The target was large ribosomal subunit protein bL9 (rplI) from Lachnospira eligens. Its site combined a helical stretch rich in charged side chains with a nearby acidic loop and a partly hydrophobic strand.

Target sequence: MDVILLEDVKTLGKKGQIVKINDGYARNYVLPKKLGIEATAKNLNDLKLARKREEKEAAEELAAAKELAAKIKECTVTVSMKTGEGGRTFGTVSTKEVAEEAKKQLGLDIDKKKMKLDVPIKALGNYIIQIKLHKDVTAELTVKVVEK

Starting antibody Fv: VH: EVQLVESGGGLVQPGRSLRLSCTASGFTFSDHYMDWVRQAPGKGLEWVAEIRNKANSYTTYYAESVKGRFTISRDDSKSIVYLQMNSLRTEDTALYYCARGYSTSWYRYFDYWGKGTTVTVSS VL: DIQMTQSPSSVSASVGDRVTITCRASQSISYYLNWYQQKPGKAPKLLIYDASSLQSGVPSRFSGSGSGTDFTLTISSLQPEDFASYFCQQSYDTPYTFGGGTKVEME

Predicted structure:
């Protein structure tokens, strides 16, 4: 029996592949467990249309991420730190603080878990934070740290 | 048993903001897409937004009527989907349903719905 | 956007009648068409997905057919609990759009 896999099955193949398997195995395990569906003419046409829909949606997702990354590259978020005698700073600027200020100042909802700081922000100045917007798109946000 | 419970509706003035929550139970929430569908009083159904699962990068989609104003999000650790509604207009007045999407891109239907939460946008 | 034109907007029928509701898409959506039932004050309930597949727990008197642009929901013998509104919904492409609904009411 030819079966279209609905998910990755290590012994059989990857999601969306058509595999030939024993009829008993298909009817008693693969089909009832919803690991696959029979490769009928209807289901093969459904696979084709589902692939086209997924490709369109993936392309739209990628394009949106690239557009947002381009906008973020032009942005600067201002964050303040307390300074003491001689202009020394106290503490660090967290990704939580940057995300909160990005929302306030720019209207951006950025997941702080998608932000990457190479080193802690401990001093005044300009920093670039990488933000993963998509598996293939990383944005760069300029953070300006100023005195409170 | 699958349950979806919406909350956060209310009466608000145009231009204001509101955040809806939908708490899910009885299924593996992280495997499913989640959607918002609304129904204006005496009207039909209008799809509003969808957020995909982790396997599909939590991608979001919006109806044109709400794009740029509404943001769908989810917290898989709490089994909650949110709808942040900004710059509300009188035409956003509706009963807002949380709906469970399917767990693969092959099956696109809403098999479980909450009871909805009412949003009224009025001066 | 894909427009869904549903007809009739209402139908008066008696218990035991055969009821047919149609739904037309503004472009081909293959079989990516779902049917929902909604009773007053209640959430929609999925009846049929992918044009003709019956959802678990839905009585066999409900059936769906069609592909491309023209779709039909049939209730073979109307029961008292079937007086409700019915909506088609395309799941081919975002925005997912619903038909305007058909109210099935007691004659």
């Amino acid at each position: 029996m030819d079966v279209i896999l609905l998910e990755d099955v290590k012994t059989l193949g990857k999601k969306g592949q058509i595999v030939k398997i024993n009829d008993g195995y298909a009817r008693n395990y693969v089909l009832p467990k919803k690991l696959g569906i029979e490769a009928t003419a209807k289901n093969l046409n459904d696979l084709k249309l589902a692939r086209k829909r997924e490709e369109k949606e993936a392309a739209e997702e990628l394009a949106a991420a690239k557009e947002l990354a381009a906008k973020i590259k032009e942005c600067t978020v201002t964050v303040s730190m307390k300074t003491g005698e001689g202009g020394r700073t106290f503490g660090t600027v967290s990704t939580k603080e940057v995300a909160e200020e990005a929302k306030k100042q720019l209207g951006l909802d950025i997941d702080k878990k998608k932000m990457k700081l190479d080193v802690p922000i401990k001093a005044l100045g300009n920093y670039i934070i990488q933000i993963k917007l998509h598996k293939d798109v990383t944005a760069e946000l300029t953070v300006k740290v100023v005195e409170k | 048993e699958v349950q979806l419970v919406e909350s956060g509706g209310g009466l608000v003035q145009p231009g204001r903001s509101l955040r809806l929550s939908c708490t899910a139970s009885g299924f593996t929430f992280s495997d499913h897409y989640m959607d918002w569908v609304r129904q204006a009083p005496g009207k039909g159904l209008e799809w509003v937004a969808e957020i995909r699962n982790k396997a599909n990068s939590y991608t979001t989609y919006y109806a044109e009527s709400v794009k740029g104003r509404f943001t769908i999000s989810r917290d898989d650790s709490k089994s909650i989907v949110y709808l942040q509604m900004n710059s509300l207009r009188t035409e956003d007045t509706a009963l807002y349903y949380c709906a469970r999407g399917y767990s693969t891109s092959w099956y696109r239907y809403f098999d479980y719905w909450g009871k909805g939460t009412t949003v009224t946008v009025s001066s | 956007d894909i427009q869904m034109t549903q007809s009739p907007s209402s139908v008066s029928a008696s218990v035991g009648d055969r009821v047919t509701i149609t739904c037309r898409a503004s472009q081909s959506i293959s079989y990516y068409l779902n049917w929902y039932q909604q009773k007053p004050g209640k959430a929609p309930k999925l009846l049929i997905y992918d044009a003709s597949s019956l959802q678990s727990g839905v009585p066999s008197r409900f059936s769906g057919s069609g592909s491309g642009t023209d779709f039909t929901l049939t209730i073979s013998s109307l029961q008292p609990e079937d007086f409700a509104s019915y909506f088609c919904q395309q799941s081919y492409d975002t925005p997912y759009t619903f038909g305007g609904g058909t109210k099935v009411e007691m004659e």

Numbering ran sequentially along each chain, not by an antibody scheme. All structures were modeled, and every verdict on binding was a prediction from a computed interface score, not a measurement. Each step mutated the template, meaning the best design so far.

Step 1 changed heavy-chain framework tyrosine 61 to arginine and light-chain tyrosine 31 to serine, in CDR-L1. Neither tyrosine had assignable contacts, because the starting antibody could not be placed reliably on the target. The variant ranked just as poorly, and its placement was also uncertain.

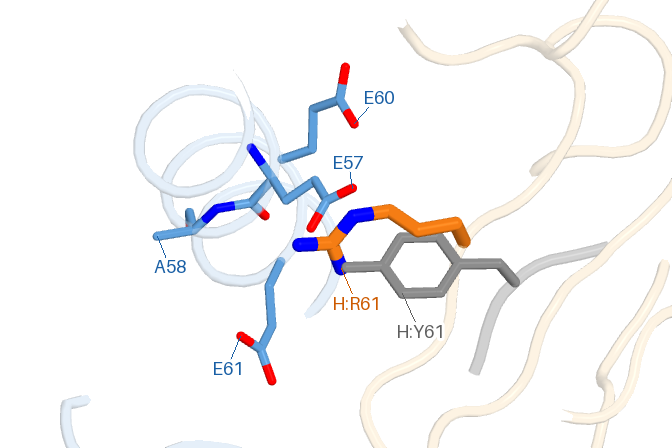
Heavy-chain tyrosine 61 to arginine near target Glu57, Glu60 and Glu61, with the old side chain gray, the new one orange and target residues blue. Each close-up shows one of several predicted models, with close polar atoms joined by dashes; the text goes by what most predictions agree on, which may be fewer bonds.

Step 2 tried light-chain tyrosine 31 to serine alone, again with no known contacts to lose. Predicted binding stayed equally poor. Trimming this ring to a small polar group did not settle the pose.

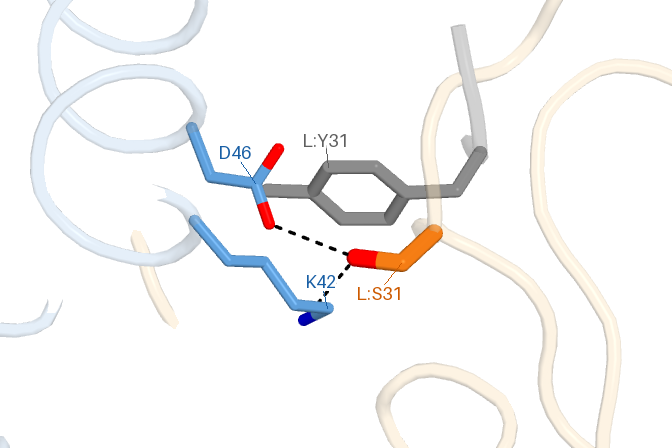
Light-chain tyrosine 31 to serine, with target Lys42 and Asp46.

Step 3 mutated heavy-chain serine 57 to tyrosine, at a CDR-H2 position without a defined partner. The design ranked no higher and still lacked a dependable pose, so the starting antibody remained the template.

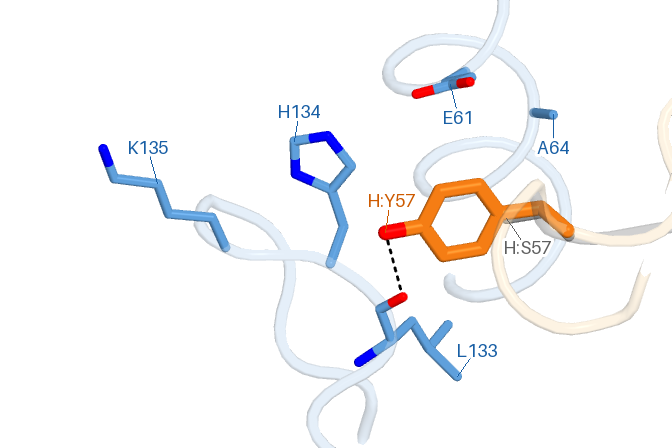
Heavy-chain serine 57 to tyrosine near target Glu61, Ala64 and Leu133, with the old binder overlaid on the new pose.

Step 4 combined heavy-chain serine 57 to tyrosine with light-chain tyrosine 31 to tryptophan and, in CDR-L3, serine 91 to aspartate. None of the old residues had established contacts. This design ranked far better and became the template.

Heavy-chain Tyr57 lay against target Glu61, Ala64, Ala65 and Leu133, hydrogen bonding to the Leu133 backbone. Light-chain Trp31 covered target Asp46, Leu47 and Ala50, while the backbone of light-chain Asp91 hydrogen bonded to target Arg53. Large rings at separate parts of the site plausibly anchored the antibody together. Tyr57 had been insufficient alone, and no single mutation could be credited.

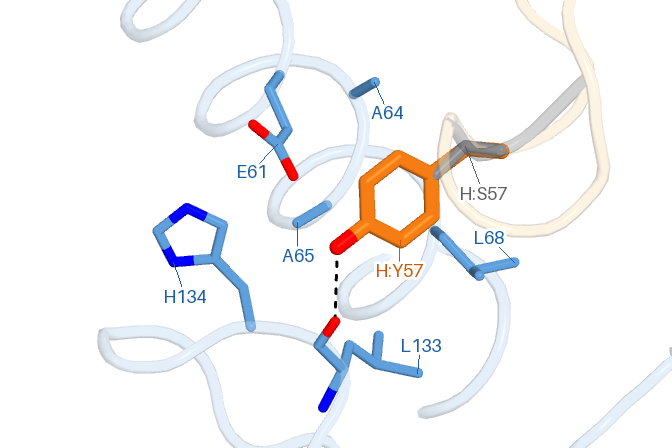
Heavy-chain serine 57 to tyrosine near target Glu61, Ala64, Ala65 and Leu133, with the old binder overlaid on the new pose.

Step 5 changed heavy-chain lysine 54 to histidine, heavy-chain tyrosine 58 to methionine and light-chain aspartate 93 to glutamate. Both CDR-H2 residues had rested on target Asp109, the lysine forming a salt bridge and the tyrosine a hydrogen bond. The aspartate had paired with target Lys56. The variant ranked about the same and was not kept.

Heavy-chain His54 contacted target Asp109 through Asp111 and bonded to the Asp109 backbone, whereas heavy-chain Met58 retained only packing. Light-chain Glu93 merely grazed target Lys56. Broader contact with the loop may have offset the lost polar pairings.

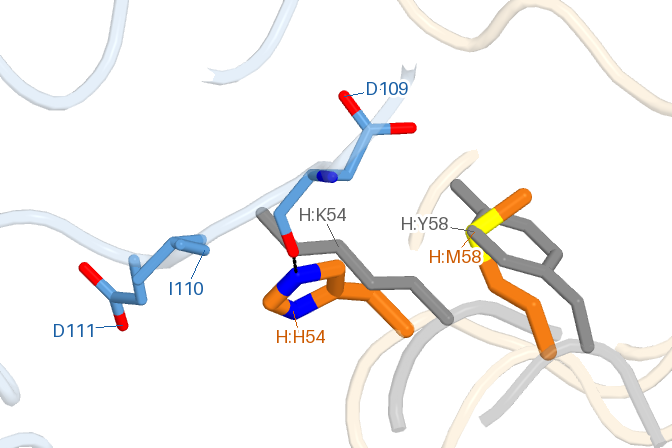
Heavy-chain lysine 54 to histidine and tyrosine 58 to methionine, with target Asp109, Ile110 and Asp111.

Step 6 took heavy-chain tyrosine 102 to serine and tryptophan 106 to arginine in CDR-H3, and light-chain aspartate 50 to alanine in CDR-L2. The tryptophan had brushed target Arg53 and Glu54, and the others had no lasting contact. Predicted binding was slightly stronger, and all three mutations were carried forward.

Heavy-chain Arg106 hydrogen bonded through its backbone to target Arg53, while the other two positions stayed unengaged. A more positive antibody may have suited the glutamates of the helix, though the contributions were not separated.

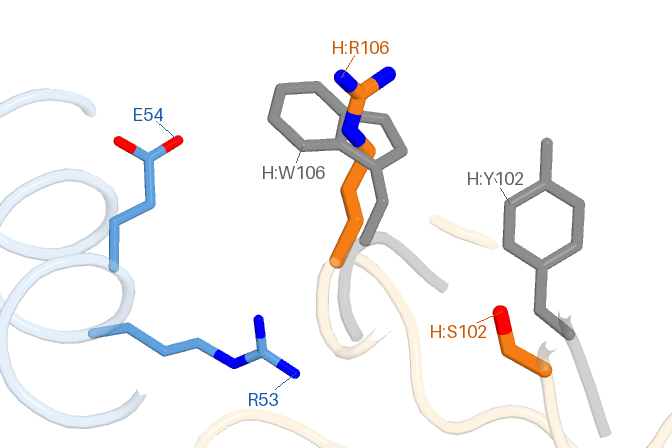
Heavy-chain tryptophan 106 to arginine and tyrosine 102 to serine, with target Arg53 and Glu54.

Step 7 changed light-chain serine 52 to aspartate in CDR-L2 and threonine 94 to lysine in CDR-L3. Neither had touched the target consistently. The ranking hardly moved, and the template stood.

Light-chain Lys94 and heavy-chain Arg52 gained salt bridges to target Glu60, while light-chain Asp52 found no partner. However, heavy-chain Tyr57 lost its packing against the helix, which may have cancelled the benefit.

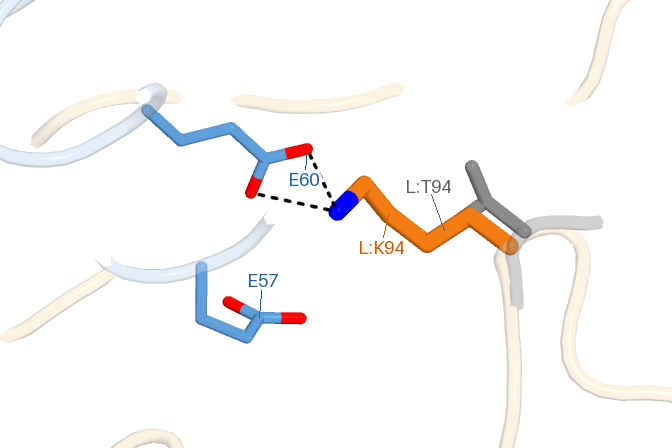
Light-chain threonine 94 to lysine, with target Glu57 and Glu60.

Step 8 mutated heavy-chain lysine 54 to phenylalanine, light-chain tryptophan 31 to isoleucine and light-chain tyrosine 92 to tryptophan. The lysine had paired with target Asp109, the tryptophan had covered Asp46, Leu47 and Ala50, and the tyrosine had packed against and hydrogen bonded to Leu49 and Arg53. The result was a far poorer predicted binder and was dropped.

The pose shifted. Heavy-chain Phe54 spread over the target's loop, Leu68 and Leu133 but could form no salt bridge, and light-chain Ile31 made no stable contact. Light-chain Trp92 still packed but lacked the bond to the target's Leu49 backbone, while heavy-chain Arg52 lost its salt bridge to target Glu57. Removing the light-chain Trp31 anchor was a plausible cause, but any of the three mutations could have contributed.

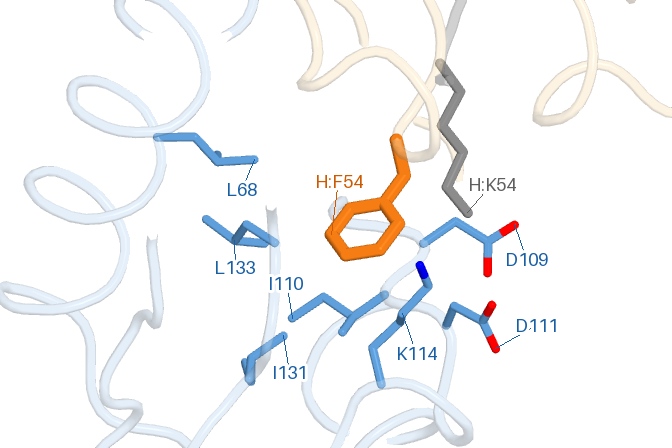
Heavy-chain lysine 54 to phenylalanine, with target Leu68, Asp109, Ile110, Asp111 and Leu133.

Step 9 changed heavy-chain serine 105 to tyrosine and light-chain tyrosine 32 to leucine. The CDR-H3 serine had touched target Glu57 and bonded through its backbone to Arg53, and the CDR-L1 tyrosine had leaned on target Ala50 and Arg53. The pair ranked lower and was discarded.

Heavy-chain Tyr105 preserved the serine's contacts. Light-chain Leu32 no longer reached target Ala50, and light-chain Tyr92 lost its bond to the target's Leu49 backbone. Leucine probably filled the space against the helix less well than a flat ring.

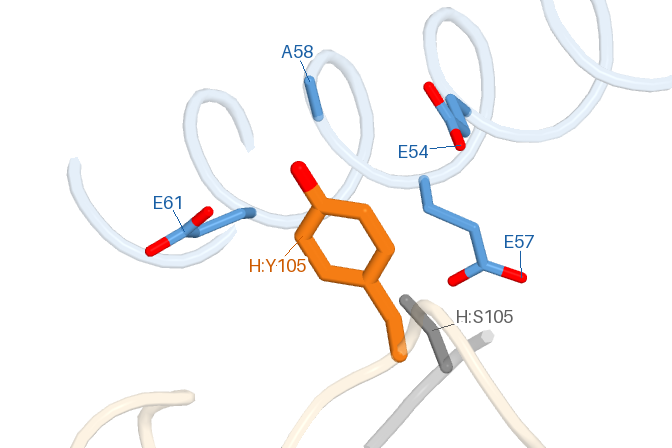
Heavy-chain serine 105 to tyrosine, with target Glu54, Glu57, Ala58 and Glu61.

Step 10 applied heavy-chain serine 105 to tyrosine alone, at the same contact with target Arg53 and Glu57. It was about level with the template by the score and was not adopted.

The ring added contact with target Glu54, and heavy-chain Arg52 and Arg106 gained salt bridges, without evident benefit. Since this mutation was tolerated alone, the decline in step 9 pointed to light-chain Leu32.

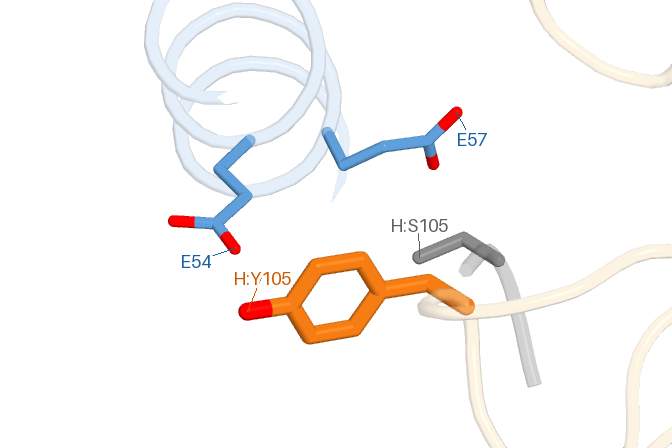
Heavy-chain serine 105 to tyrosine, with target Glu54 and Glu57.

Step 11 changed heavy-chain asparagine 53 to aspartate, asparagine 56 to lysine and tyrosine 57 to tryptophan, all in CDR-H2, plus light-chain threonine 94 to lysine. Heavy-chain Asn56 had skimmed target Glu61, and the tyrosine had lain on target Glu61, Ala64 and Ala65 while bonding to the Leu133 backbone. The other two had no regular partners. The design was slightly superior by the score and became the template.

Heavy-chain Trp57 kept the backbone bond and settled among target Leu68, Ile110, Ile131 and Leu133, a hydrophobic patch suited to its larger ring. Heavy-chain Lys56 formed a salt bridge with target Glu61, and light-chain Lys94 did so with Glu57 and Glu60. Heavy-chain Asp53 stayed unengaged, and heavy-chain Tyr61 lost a hydrogen bond to target Glu60. Better burial and charge matching probably explained the small gain, although light-chain Lys94 had brought no net improvement in step 7.

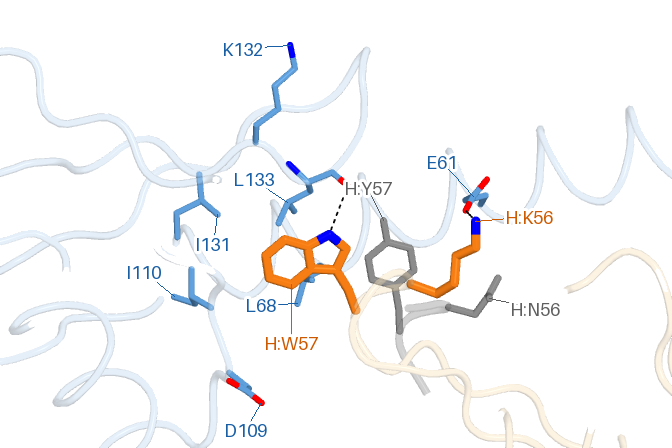
Heavy-chain tyrosine 57 to tryptophan and asparagine 56 to lysine, with target Glu61, Leu68, Ile110, Ile131 and Leu133.

Step 12 revisited light-chain serine 52 to aspartate, where the serine had no persistent contact. Predicted binding was essentially unchanged, and the template was retained. The aspartate also stayed off the target, which probably explained the tolerance.

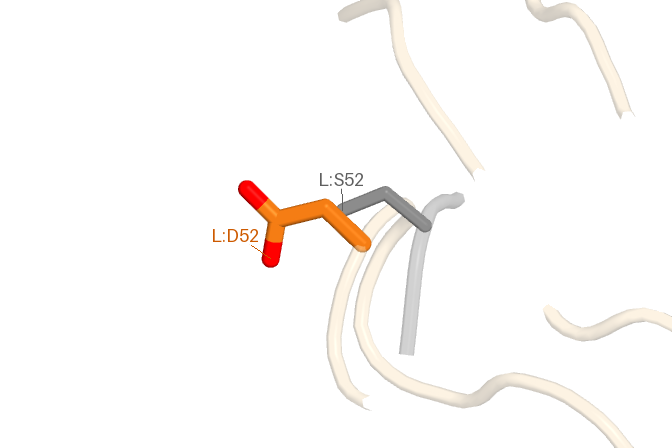
Light-chain serine 52 to aspartate, with no target residue near enough to draw.

Step 13 isolated heavy-chain lysine 54 to histidine, replacing the residue that paired with target Asp109. The variant ranked alongside the template and was set aside. Histidine bonded to the target's Asp109 backbone and touched Asp109 and Asp111, apparently an even trade for the salt bridge.

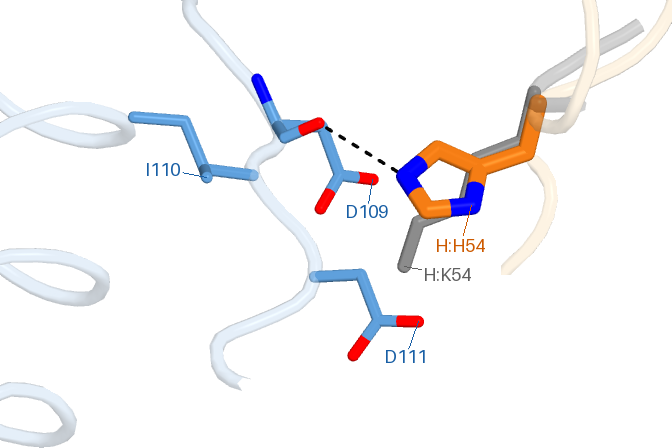
Heavy-chain lysine 54 to histidine, with target Asp109, Ile110 and Asp111.

Step 14 changed light-chain alanine 50 to tyrosine, at a position without sustained contact. It was neither a better nor a poorer predicted binder and was not kept. Even the larger side chain found no steady partner, suggesting that this part of CDR-L2 lay outside the interface.

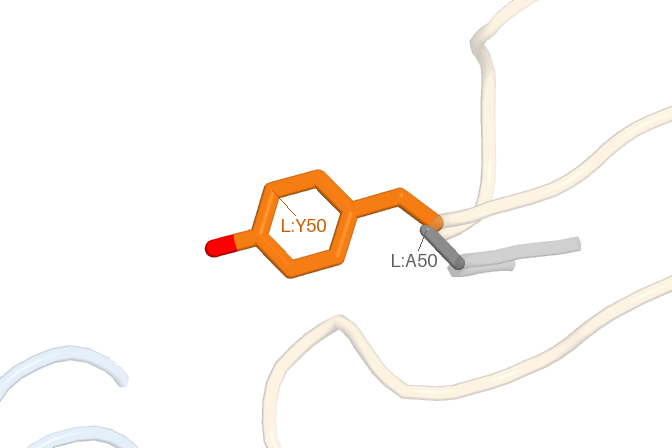
Light-chain alanine 50 to tyrosine, with no target residue near enough to draw.

The best design came from step 11 and ranked far higher than the start, with a confidently modeled interface. It carried heavy-chain Asp53, Lys56, Trp57, Ser102 and Arg106, and light-chain Trp31, Ala50, Asp91 and Lys94.

Final sequence: VH: EVQLVESGGGLVQPGRSLRLSCTASGFTFSDHYMDWVRQAPGKGLEWVAEIRDKAKWYTTYYAESVKGRFTISRDDSKSIVYLQMNSLRTEDTALYYCARGSSTSRYRYFDYWGKGTTVTVSS VL: DIQMTQSPSSVSASVGDRVTITCRASQSISWYLNWYQQKPGKAPKLLIYAASSLQSGVPSRFSGSGSGTDFTLTISSLQPEDFASYFCQQDYDKPYTFGGGTKVEME

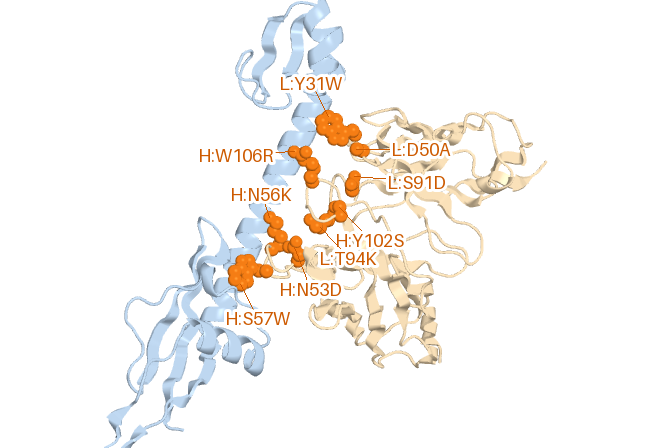
The whole final complex, with the target pale blue, the binder pale orange and side chains that differ from the start as orange spheres.

The predictions favored aromatic anchors at both ends of the site. Heavy-chain position 57 suited a large ring able to hydrogen bond to the target's Leu133 backbone, while light-chain Trp31, Tyr32 and Tyr92 covered the helix from target Asp46 to Arg53. That arginine was also held by the backbones of heavy-chain residues 105 and 106 and light-chain residues 91 and 92.

Between the anchors, the favored design matched charges: heavy-chain Arg52 and Lys56 and light-chain Lys94 faced target Glu57, Glu60 and Glu61, and light-chain Asp93 faced target Lys56. Beside target Asp109, heavy-chain position 54 accepted a hydrogen-bond donor, either lysine or histidine. Light-chain positions 50 and 52 offered little on their own. The predictions argued against replacing the rings at light-chain positions 31 and 32 with aliphatic side chains, and left heavy-chain Phe54 and light-chain Trp92 suspect, although each of those changes was tested only in combination.